The target is a DUF7352 domain-containing protein from Bacillus, possibly just one domain of it.

Target sequence: MNCVWKYKLDHMVQKVELPVGAKILSAVIQDGHVVVYAFVNSDEEKKETVEFVTQSTGESSVERLNEYTFLDTVMAANGLVFHILYK

Starting antibody Fv, with heavy (HC) and light (LC) chains each numbered sequentially: VH: EVQLQESGPGLVQPSQSLSITCTVSGFSLTSYNVHWVRQSPGKGLEWLGVIYKSGSLRYNAAFISRLSISKDNSKSQVFFKMNSLQTNDTAIYFCVRDHPDYLAFDYWGQGTLVTVSA VL: DVLMTQTPLSLPVSLGDQASISCRSSQTLEILDGVKILEWYLQKPGQSPKLLIYKVSNRASGVPDRFSGSGSGTDFTLKISRVEAADLGVYYCFQSLIAPATFGGGTKLEIK

This is the structural model for those sequences.
């Protein structure tokens, strides 16, 4: 069935296995983690790898950041900012 | 010299609104976030909300229905308004600077006591 | 909300003693490759709180090196290696990572 799943990011550069056809929606800081939400088909058994990159403003965690799709910007209560991208 | 100074009414009657002005000096409100914190015997220290350097806001969900924060960058002032006060809102109210590198509260105002009583 | 639990609530010491204060959070305060956000403040009677430690273990400007912070995950500690009269007051841990930002209940450091 079609539903929204939550994926935790623990690293600045992280590969995540999602069901094929997943649609990445948004990111937030939740429960002490950067969390990504995606629409998925829970019956889909095939997986695809999505690489998430999390950046501080003015820094780059990867060599070719321009090849990534911007997803979202998240902010801690103290104003710490991260930008999340994927490919 | 970095300073924050709160100016509030002292005494407020129940069901009325509280307005506090925080006047800052020694730094720009376009470069630093400002938070509001209160201290009471019953609840200790409570974080109320923040106005970010960008002008974006975040409120503690427990207060969001009655709290409003704004600022005037050119006057170096941050404004705090809270509606529908009750006696348990009696507290010392602080405005606090958030250091962009420490990500911590490096300068606090001296605080202003607000007493809510009939 | 992240609950911050401090122990002990009161810590009687003699001057020159070592003091240790514990803070436990109900959720991890580490994010992305070990970024840690936890602070310690000292409030002396009649004064506003003052920043001692930021990011778990970094001393704020002007804080003596007898203060040290440590910890990870949900468990954090402030140590004072040789307590001086100027160190007496109430110590608060604080997390500003997860909204609403939350304080511990405080630990009063006082003379025996």
């Amino acid at each position: 069935m079609n539903c929204v799943w939550k994926y935790k990011l623990d690293h600045m550069v992280q590969k995540v296995e999602l069901p094929v056809g997943a649609k990445i929606l948004s990111a937030v800081i939740q429960d002490g983690h950067v969390v990504v939400y995606a629409f998925v088909n829970s019956d889909e058994e095939k997986k695809e790898t999505v690489e998430f990159v999390t950046q501080s403003t003015g820094e780059s965690s990867v060599e070719r950041l321009n090849e990534y799709t911007f997803l979202d910007t998240v902010m801690a209560a103290n104003g710490l900012v991260f930008h999340i991208l994927y490919k | 010299e970095v300073q924050l100074q709160e100016s509030g009414p002292g005494l407020v009657q129940p069901s009325q609104s509280l307005s506090i002005t925080c006047t800052v000096s020694g730094f720009s409100l376009t470069s630093y976030n400002v938070h509001w914190v209160r201290q009471s015997p019953g609840k200790g220290l409570e974080w109320l909300g923040v106005i970010y350097k960008s002008g974006s806001l975040r409120y503690n969900a427990a207060f969001i229905s009655r709290l409003s924060i704004s600022k005037d960058n050119s006057k170096s002032q941050v404004f705090f308004k809270m509606n529908s006060l009750q006696t348990n809102d009696t507290a010392i109210y602080f405005c606090v600077r958030d250091h962009p590198d420490y990500l911590a509260f490096d300068y606090w105002g001296q605080g202003t006591l607000v007493t809510v009583s009939a | 909300d992240v609950l911050m639990t401090q122990t002990p609530l009161s810590l009687p010491v003699s001057l020159g003693d070592q003091a240790s204060i514990s803070c436990r959070s109900s959720q991890t305060l580490e994010i992305l490759d070990g970024v840690k956000i936890l602070e310690w403040y000292l409030q002396k009677p009649g004064q506003s709180p003052k920043l001692l430690i930021y990011k778990v273990s970094n001393r704020a400007s002007g804080v003596p090196d007898r203060f040290s912070g440590s910890g990870s995950g949900t468990d954090f500690t402030l140590k004072i290696s040789r307590v001086e009269a100027a160190d007496l007051g109430v110590y608060y841990c604080f997390q500003s990572l997860i909204a609403p930002a939350t304080f511990g209940g405080g630990t009063k450091l006082e003379i025996k």

All structures and binding effects here are computed estimates, and only experiments could confirm them.

## Trial 1: LC I31L

We begin in CDR-L1 with LC I31L, which scores below the starting design. Leucine is an isomer of isoleucine, branched one carbon farther from the backbone. Neither design settles into a reliable pose, so contacts cannot explain the difference. The start remains our parent, the best design so far.

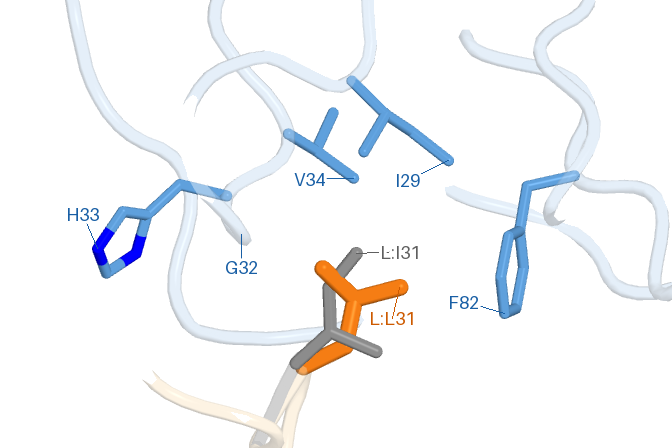
LC I31L beside target I29, G32, H33, V34 and F82, with the old side chain gray, the new one orange and target residues blue. Throughout, dashed lines are the polar contacts of just the one model drawn; the text goes by what most predictions agree on, which may be fewer bonds.

## Trial 2: LC S96G

LC S96G, in CDR-L3, is predicted to boost binding. We now have a credible pose, in which the glycine makes a backbone-to-backbone hydrogen bond with target N78. Shedding the serine side chain may help the loop settle against the target. This becomes the parent.

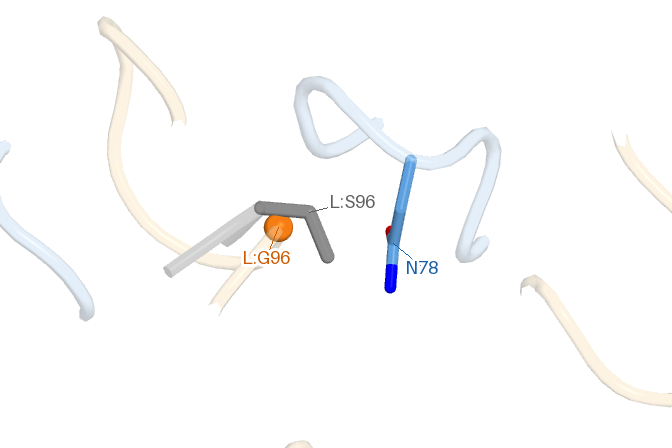
LC S96G with target N78.

## Trial 3: HC D98V

Moving to CDR-H3, HC D98V scores above the parent, and we keep it. The aspartate only grazes target N78 and G79, and the valine grazes N78 alone. Such faint contacts explain little, though removing a charge near the interface may be useful.

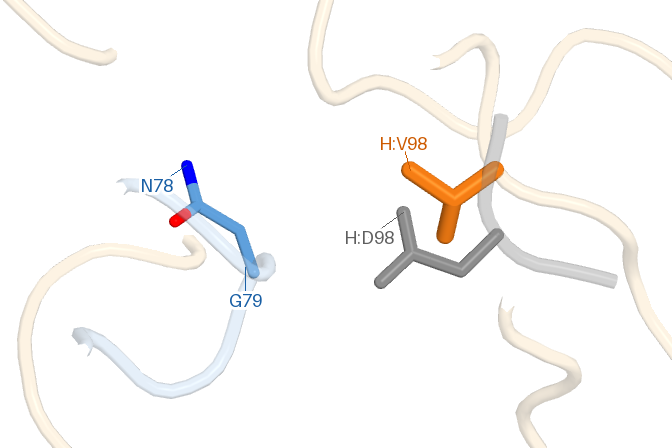
HC D98V with target N78 and G79.

## Trial 4: HC H35F/LC L32K

Pairing HC H35F in CDR-H1 with LC L32K in CDR-L1 is predicted to be highly damaging. In the parent, HC H35 merely brushes target A77 and N78, while LC L32 nestles against target D10, H11, M12, V34, T54 and F82. The mutant has no dependable pose. Putting a charge into that partly hydrophobic pocket is a plausible cause, but we cannot separate the two mutations.

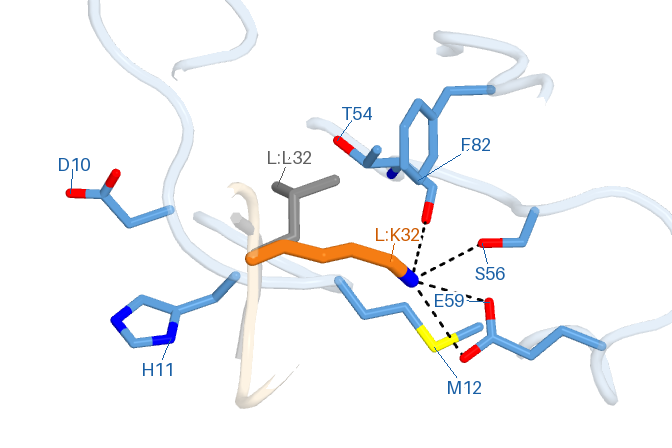
LC L32K among target D10, H11, M12, T54, S56, E59 and F82.

## Trial 5: LC I31L

On the current parent, LC I31L scores far below isoleucine. This time we can see what isoleucine does: it lies against target I29, G32, H33, V34 and F82, a largely nonpolar patch. With leucine, the pose becomes uncertain. Both are hydrophobic, so shape probably matters here.

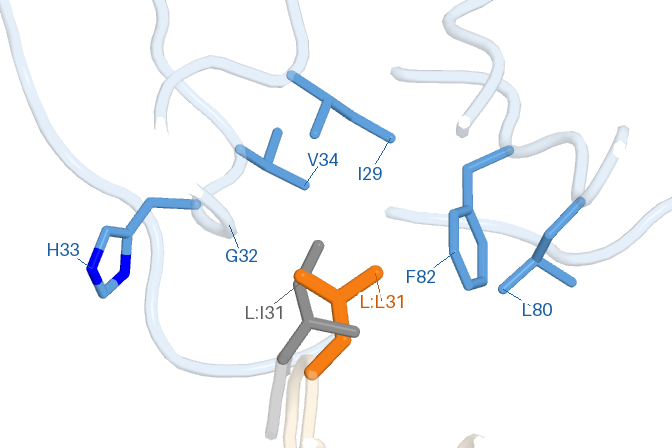
LC I31L near target I29, G32, H33, V34, L80 and F82.

## Trial 6: HC N33D/LC I98V

HC N33D in CDR-H1 and LC I98V in CDR-L3 are together predicted to be advantageous. HC position 33 just skims target G79 with either side chain. The shorter LC V98 stays against target D31 but gives up G32, and LC Q27 gains a hydrogen bond to the target D31 backbone. That bond may account for the gain, though neither mutation can claim it alone. Both go forward.

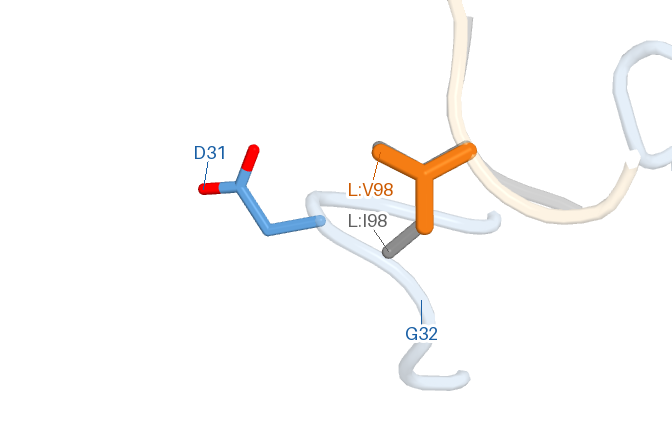
LC I98V with target D31 and G32.

## Trial 7: HC L103N/LC I31L

Combining HC L103N in CDR-H3 with LC I31L is predicted to diminish binding. HC L103 rests on target L80; asparagine keeps that contact, reaches target N78 and adds a backbone hydrogen bond to it. Meanwhile, LC position 31 loses target I29, H33 and V34, holding only F82. That lost packing looks the likelier cause. The parent stands.

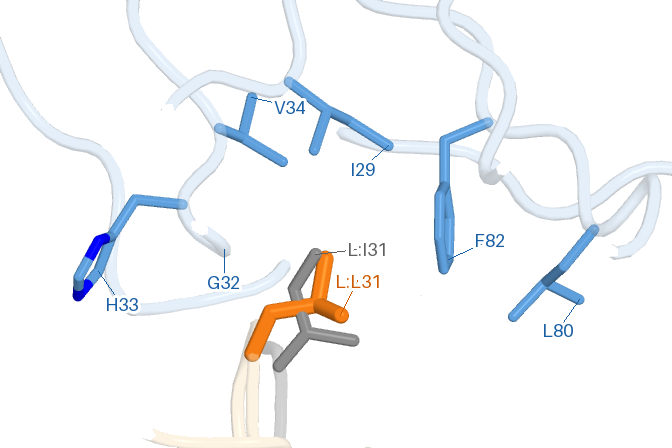
LC I31L near target I29, G32, H33, V34, L80 and F82.

## Trial 8: HC L103N

Taken alone, HC L103N is predicted to be tolerated, with essentially no change. Asparagine again touches target N78 and L80 and makes the backbone hydrogen bond. Perhaps the new bond only offsets a poorer match with nonpolar L80. We keep leucine, and the previous loss now points toward LC I31L.

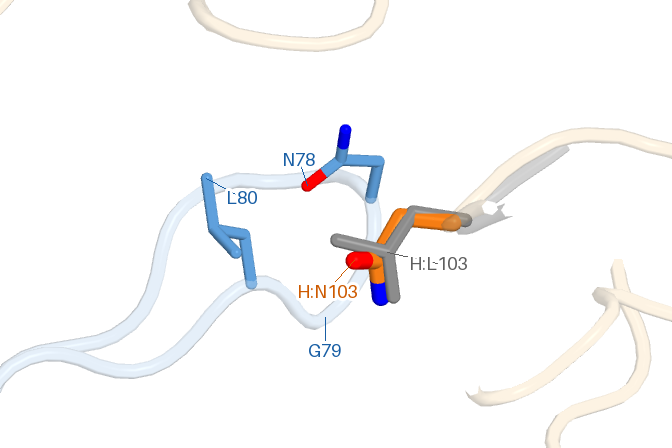
HC L103N with target N78, G79 and L80.

## Trial 9: LC I31L

By itself on this parent, LC I31L is predicted to diminish binding sharply. Of isoleucine's partners, target I29, H33, V34 and F82, leucine retains only H33. The effects spread: LC Q27 loses its hydrogen bond to target D31, and LC L97 leaves target G32. Isoleucine's branching seems to help seat both light-chain loops, so it stays.

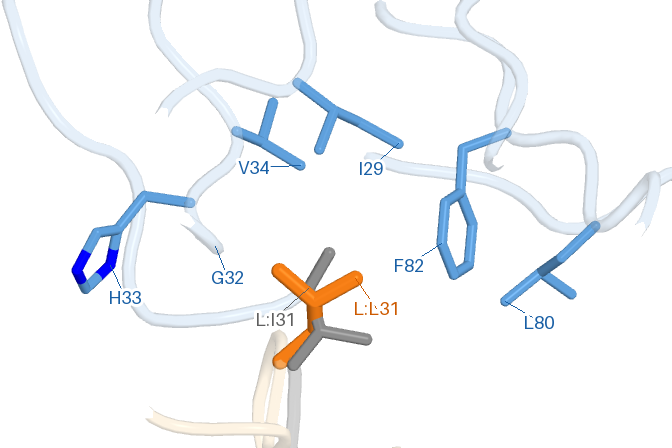
LC I31L near target I29, G32, H33, V34, L80 and F82.

## Trial 10: HC Y52S/LC L32I

Next comes HC Y52S in CDR-H2 with LC L32I, and the pair scores below the parent. The tyrosine leans on target M75 and hydrogen-bonds to the target A77 backbone; serine, probably too short, makes no lasting contact. LC I32 keeps all of leucine's pocket partners, which in this parent include target L9. Elsewhere, LC I31, D33 and I37 lose packing with target H33, M12 and L80, respectively. The missing tyrosine is a reasonable suspect, but either mutation could contribute.

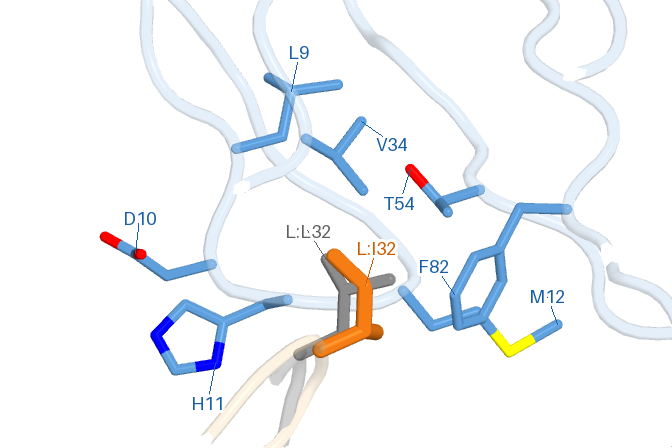
LC L32I among target L9, D10, H11, M12, V34, T54 and F82.

## Trial 11: HC D33E/LC Q27Y

HC D33E with LC Q27Y, in CDR-H1 and CDR-L1, scores far below the parent. HC D33 has only a glancing contact with target G79, whereas LC Q27 hydrogen-bonds to the target D31 backbone. No convincing pose survives. A bulky ring may be unable to replace the glutamine amide, although the longer glutamate could also interfere.

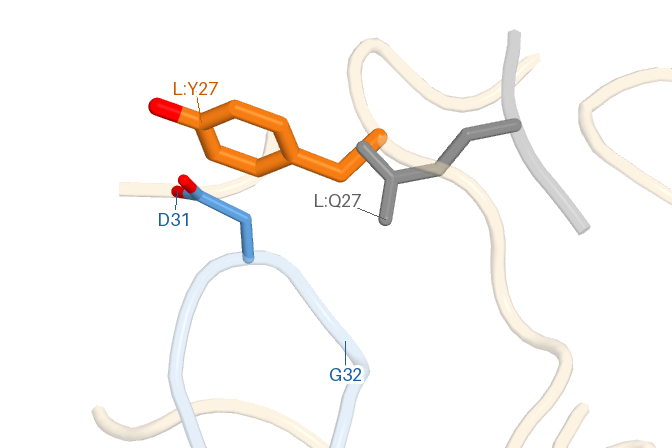
LC Q27Y with target D31 and G32.

## Trial 12: LC L32F

LC L32F is predicted to be damaging. The ring keeps most of leucine's pocket contacts but loses target D10. Around it, LC Q27 moves its hydrogen bond from the backbone of target D31 to that of G32, and LC T28 picks up target G32. LC D33 no longer packs against target M12, nor LC L97 against target G32. The rigid ring appears to fit only by displacing its neighbours, and we set it aside.

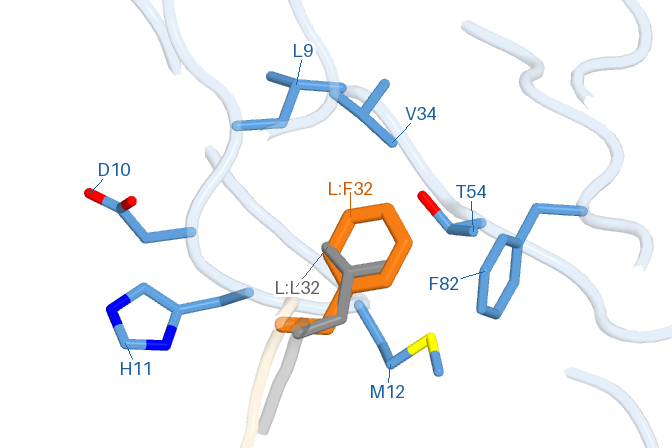
LC L32F among target L9, D10, H11, M12, V34, T54 and F82.

## Trial 13: LC L32M/D33H

Two adjacent CDR-L1 mutations, LC L32M/D33H, are predicted to boost binding. Methionine preserves all of leucine's contacts. Histidine keeps the backbone hydrogen bond with target D10 and the packing on target H11, but loses aspartate's hydrogen bonds to H11 and the M12 backbone, along with its M12 packing. LC I37 also leaves target L80.

So the contacts do not explain the gain. Flexible methionine may fit the pocket better, or removing a negative charge near target D10 may help. The pair becomes our new parent.

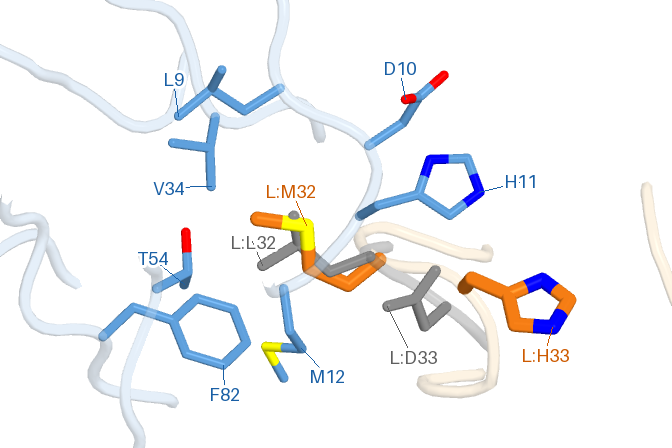
LC L32M/D33H among target L9, D10, H11, M12, V34, T54 and F82.

## Trial 14: HC L103H/LC E30S

With HC L103H in CDR-H3 and LC E30S in CDR-L1, the design scores below the parent. Histidine extends the contact from target L80 to N78 and G79, while LC position 30 hardly reaches target G32 before or after. The broader contact brings no net benefit, and the cause of the loss is unclear.

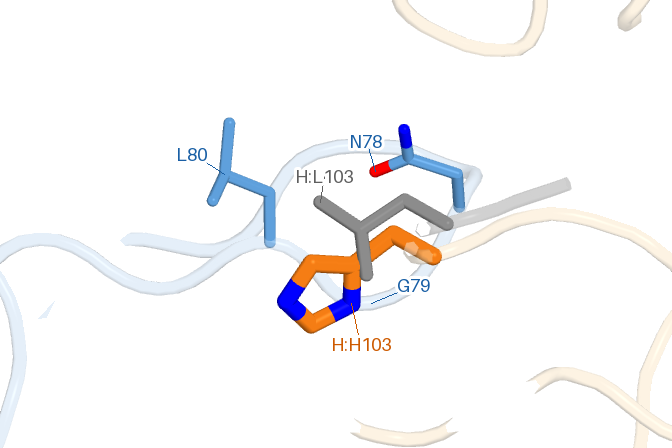
HC L103H with target N78, G79 and L80.

## Trial 15: HC Y52M/LC L97F

For HC Y52M in CDR-H2 plus LC L97F in CDR-L3, the prediction is severely diminished binding. The parent's tyrosine engages target M75 and A77, and its LC L97 sits against target G32; the mutant cannot be placed reliably. Methionine lacks tyrosine's hydrogen-bonding hydroxyl, and phenylalanine may crowd the target loop. Either could be responsible.

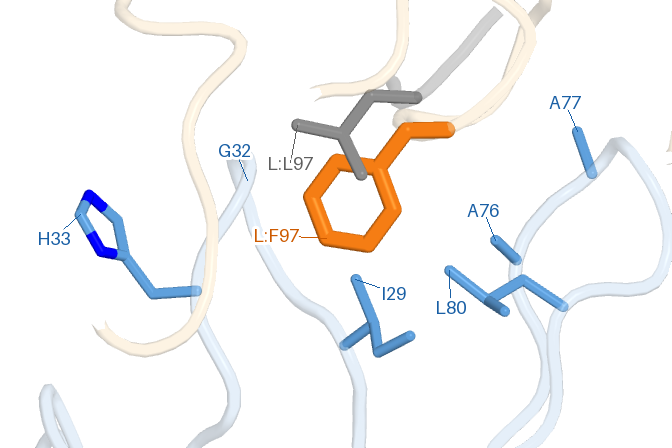
LC L97F near target I29, G32, H33, A76, A77 and L80.

## Trial 16: LC H33Q

LC H33Q scores about level with the parent. Glutamine retains the backbone bond with target D10 and the packing on target H11, and adds a hydrogen bond to H11. Aspartate also bonds to H11, while histidine does without, so that interaction seems dispensable. We stay with histidine.

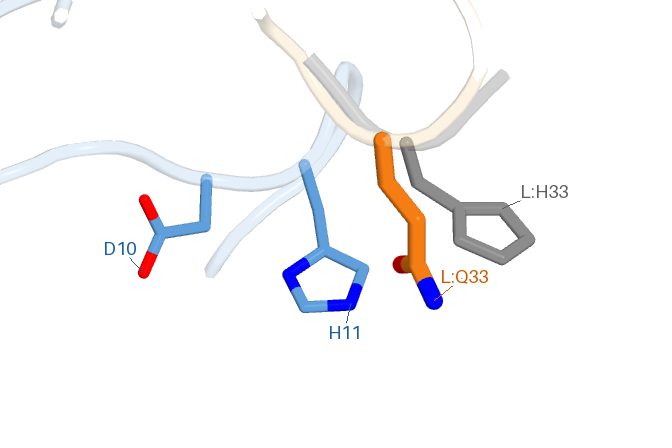
LC H33Q with target D10 and H11.

## Trial 17: HC D33N/LC M32H

HC D33N, restoring the original asparagine, together with LC M32H is predicted to be very damaging. The parent's HC D33 scarcely meets target G79, but LC M32 fills the pocket, and the mutant has no trustworthy pose. As with lysine, a polar side chain may sit poorly against target L9, M12, V34 and F82, though the reversion could share the blame.

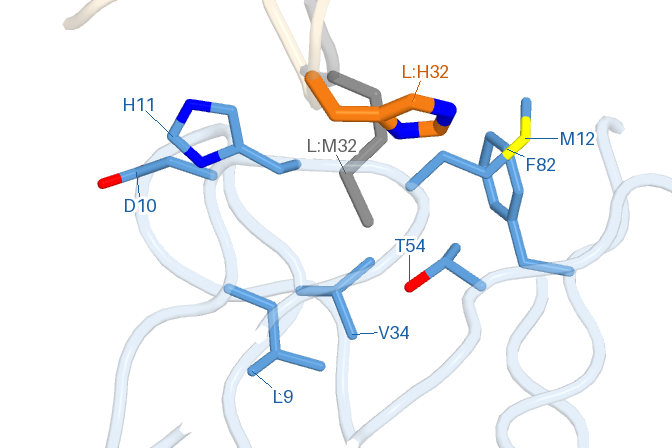
LC M32H among target L9, D10, H11, M12, V34, T54 and F82.

## Trial 18: LC G96Q/A99M

In CDR-L3, LC G96Q/A99M scores far below the parent. Glutamine keeps the backbone bond with target N78 and adds packing there, and methionine presses on target A77, which alanine only brushes. However, HC R58 loses its hydrogen bond to the target M75 backbone. The combined bulk may push this target loop away from the heavy chain. Neither mutation is kept.

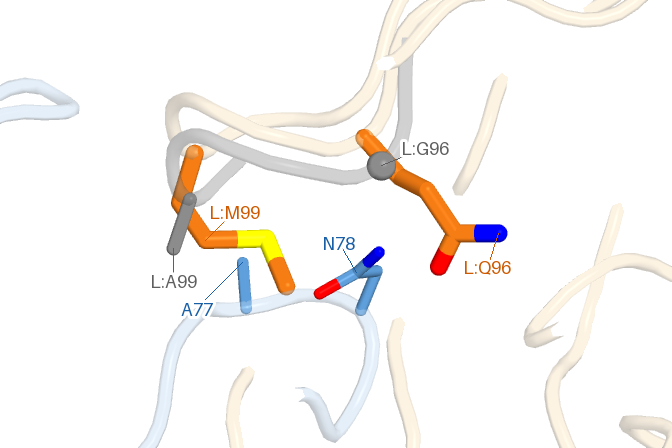
LC G96Q/A99M with target A77 and N78.

## What the predictions favor

The best design comes from trial 13 and carries HC N33D/D98V and LC L32M/D33H/S96G/I98V. It scores far above the start, with a moderately confident predicted interface.

Its sequence: VH: EVQLQESGPGLVQPSQSLSITCTVSGFSLTSYDVHWVRQSPGKGLEWLGVIYKSGSLRYNAAFISRLSISKDNSKSQVFFKMNSLQTNDTAIYFCVRVHPDYLAFDYWGQGTLVTVSA VL: DVLMTQTPLSLPVSLGDQASISCRSSQTLEIMHGVKILEWYLQKPGQSPKLLIYKVSNRASGVPDRFSGSGSGTDFTLKISRVEAADLGVYYCFQGLVAPATFGGGTKLEIK

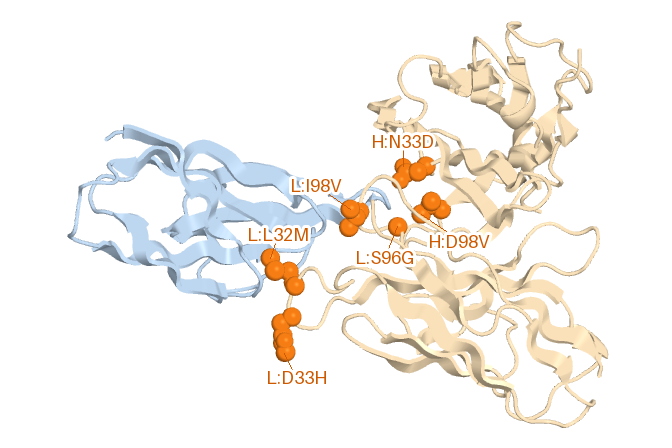
The final complex, with the target pale blue, the binder pale orange and side chains that differ from the start as orange spheres.

The predictions favor an interface centered on CDR-L1. They call for isoleucine at LC 31, against target I29, V34 and F82, and a flexible hydrophobic side chain, methionine or leucine, at LC 32, in the pocket lined by target L9 to M12, V34, T54 and F82. LC 33 bonds to target D10 through its backbone and accepts histidine or glutamine. LC Q27, L97 and V98 hold the target's D31–G32 loop.

Along target M75 to L80, the models favor glycine at LC 96 and a small residue at LC 99, with HC Y52 and R58 bonding to the target backbone. HC 103 takes leucine or asparagine against target L80, and HC 98 prefers valine to aspartate.

They argue against leucine at LC 31 and phenylalanine at LC 32. Less certainly, because the evidence comes from paired mutations, avoid charged or polar residues at LC 32, replacing HC Y52 or LC Q27, and adding bulk to CDR-L3.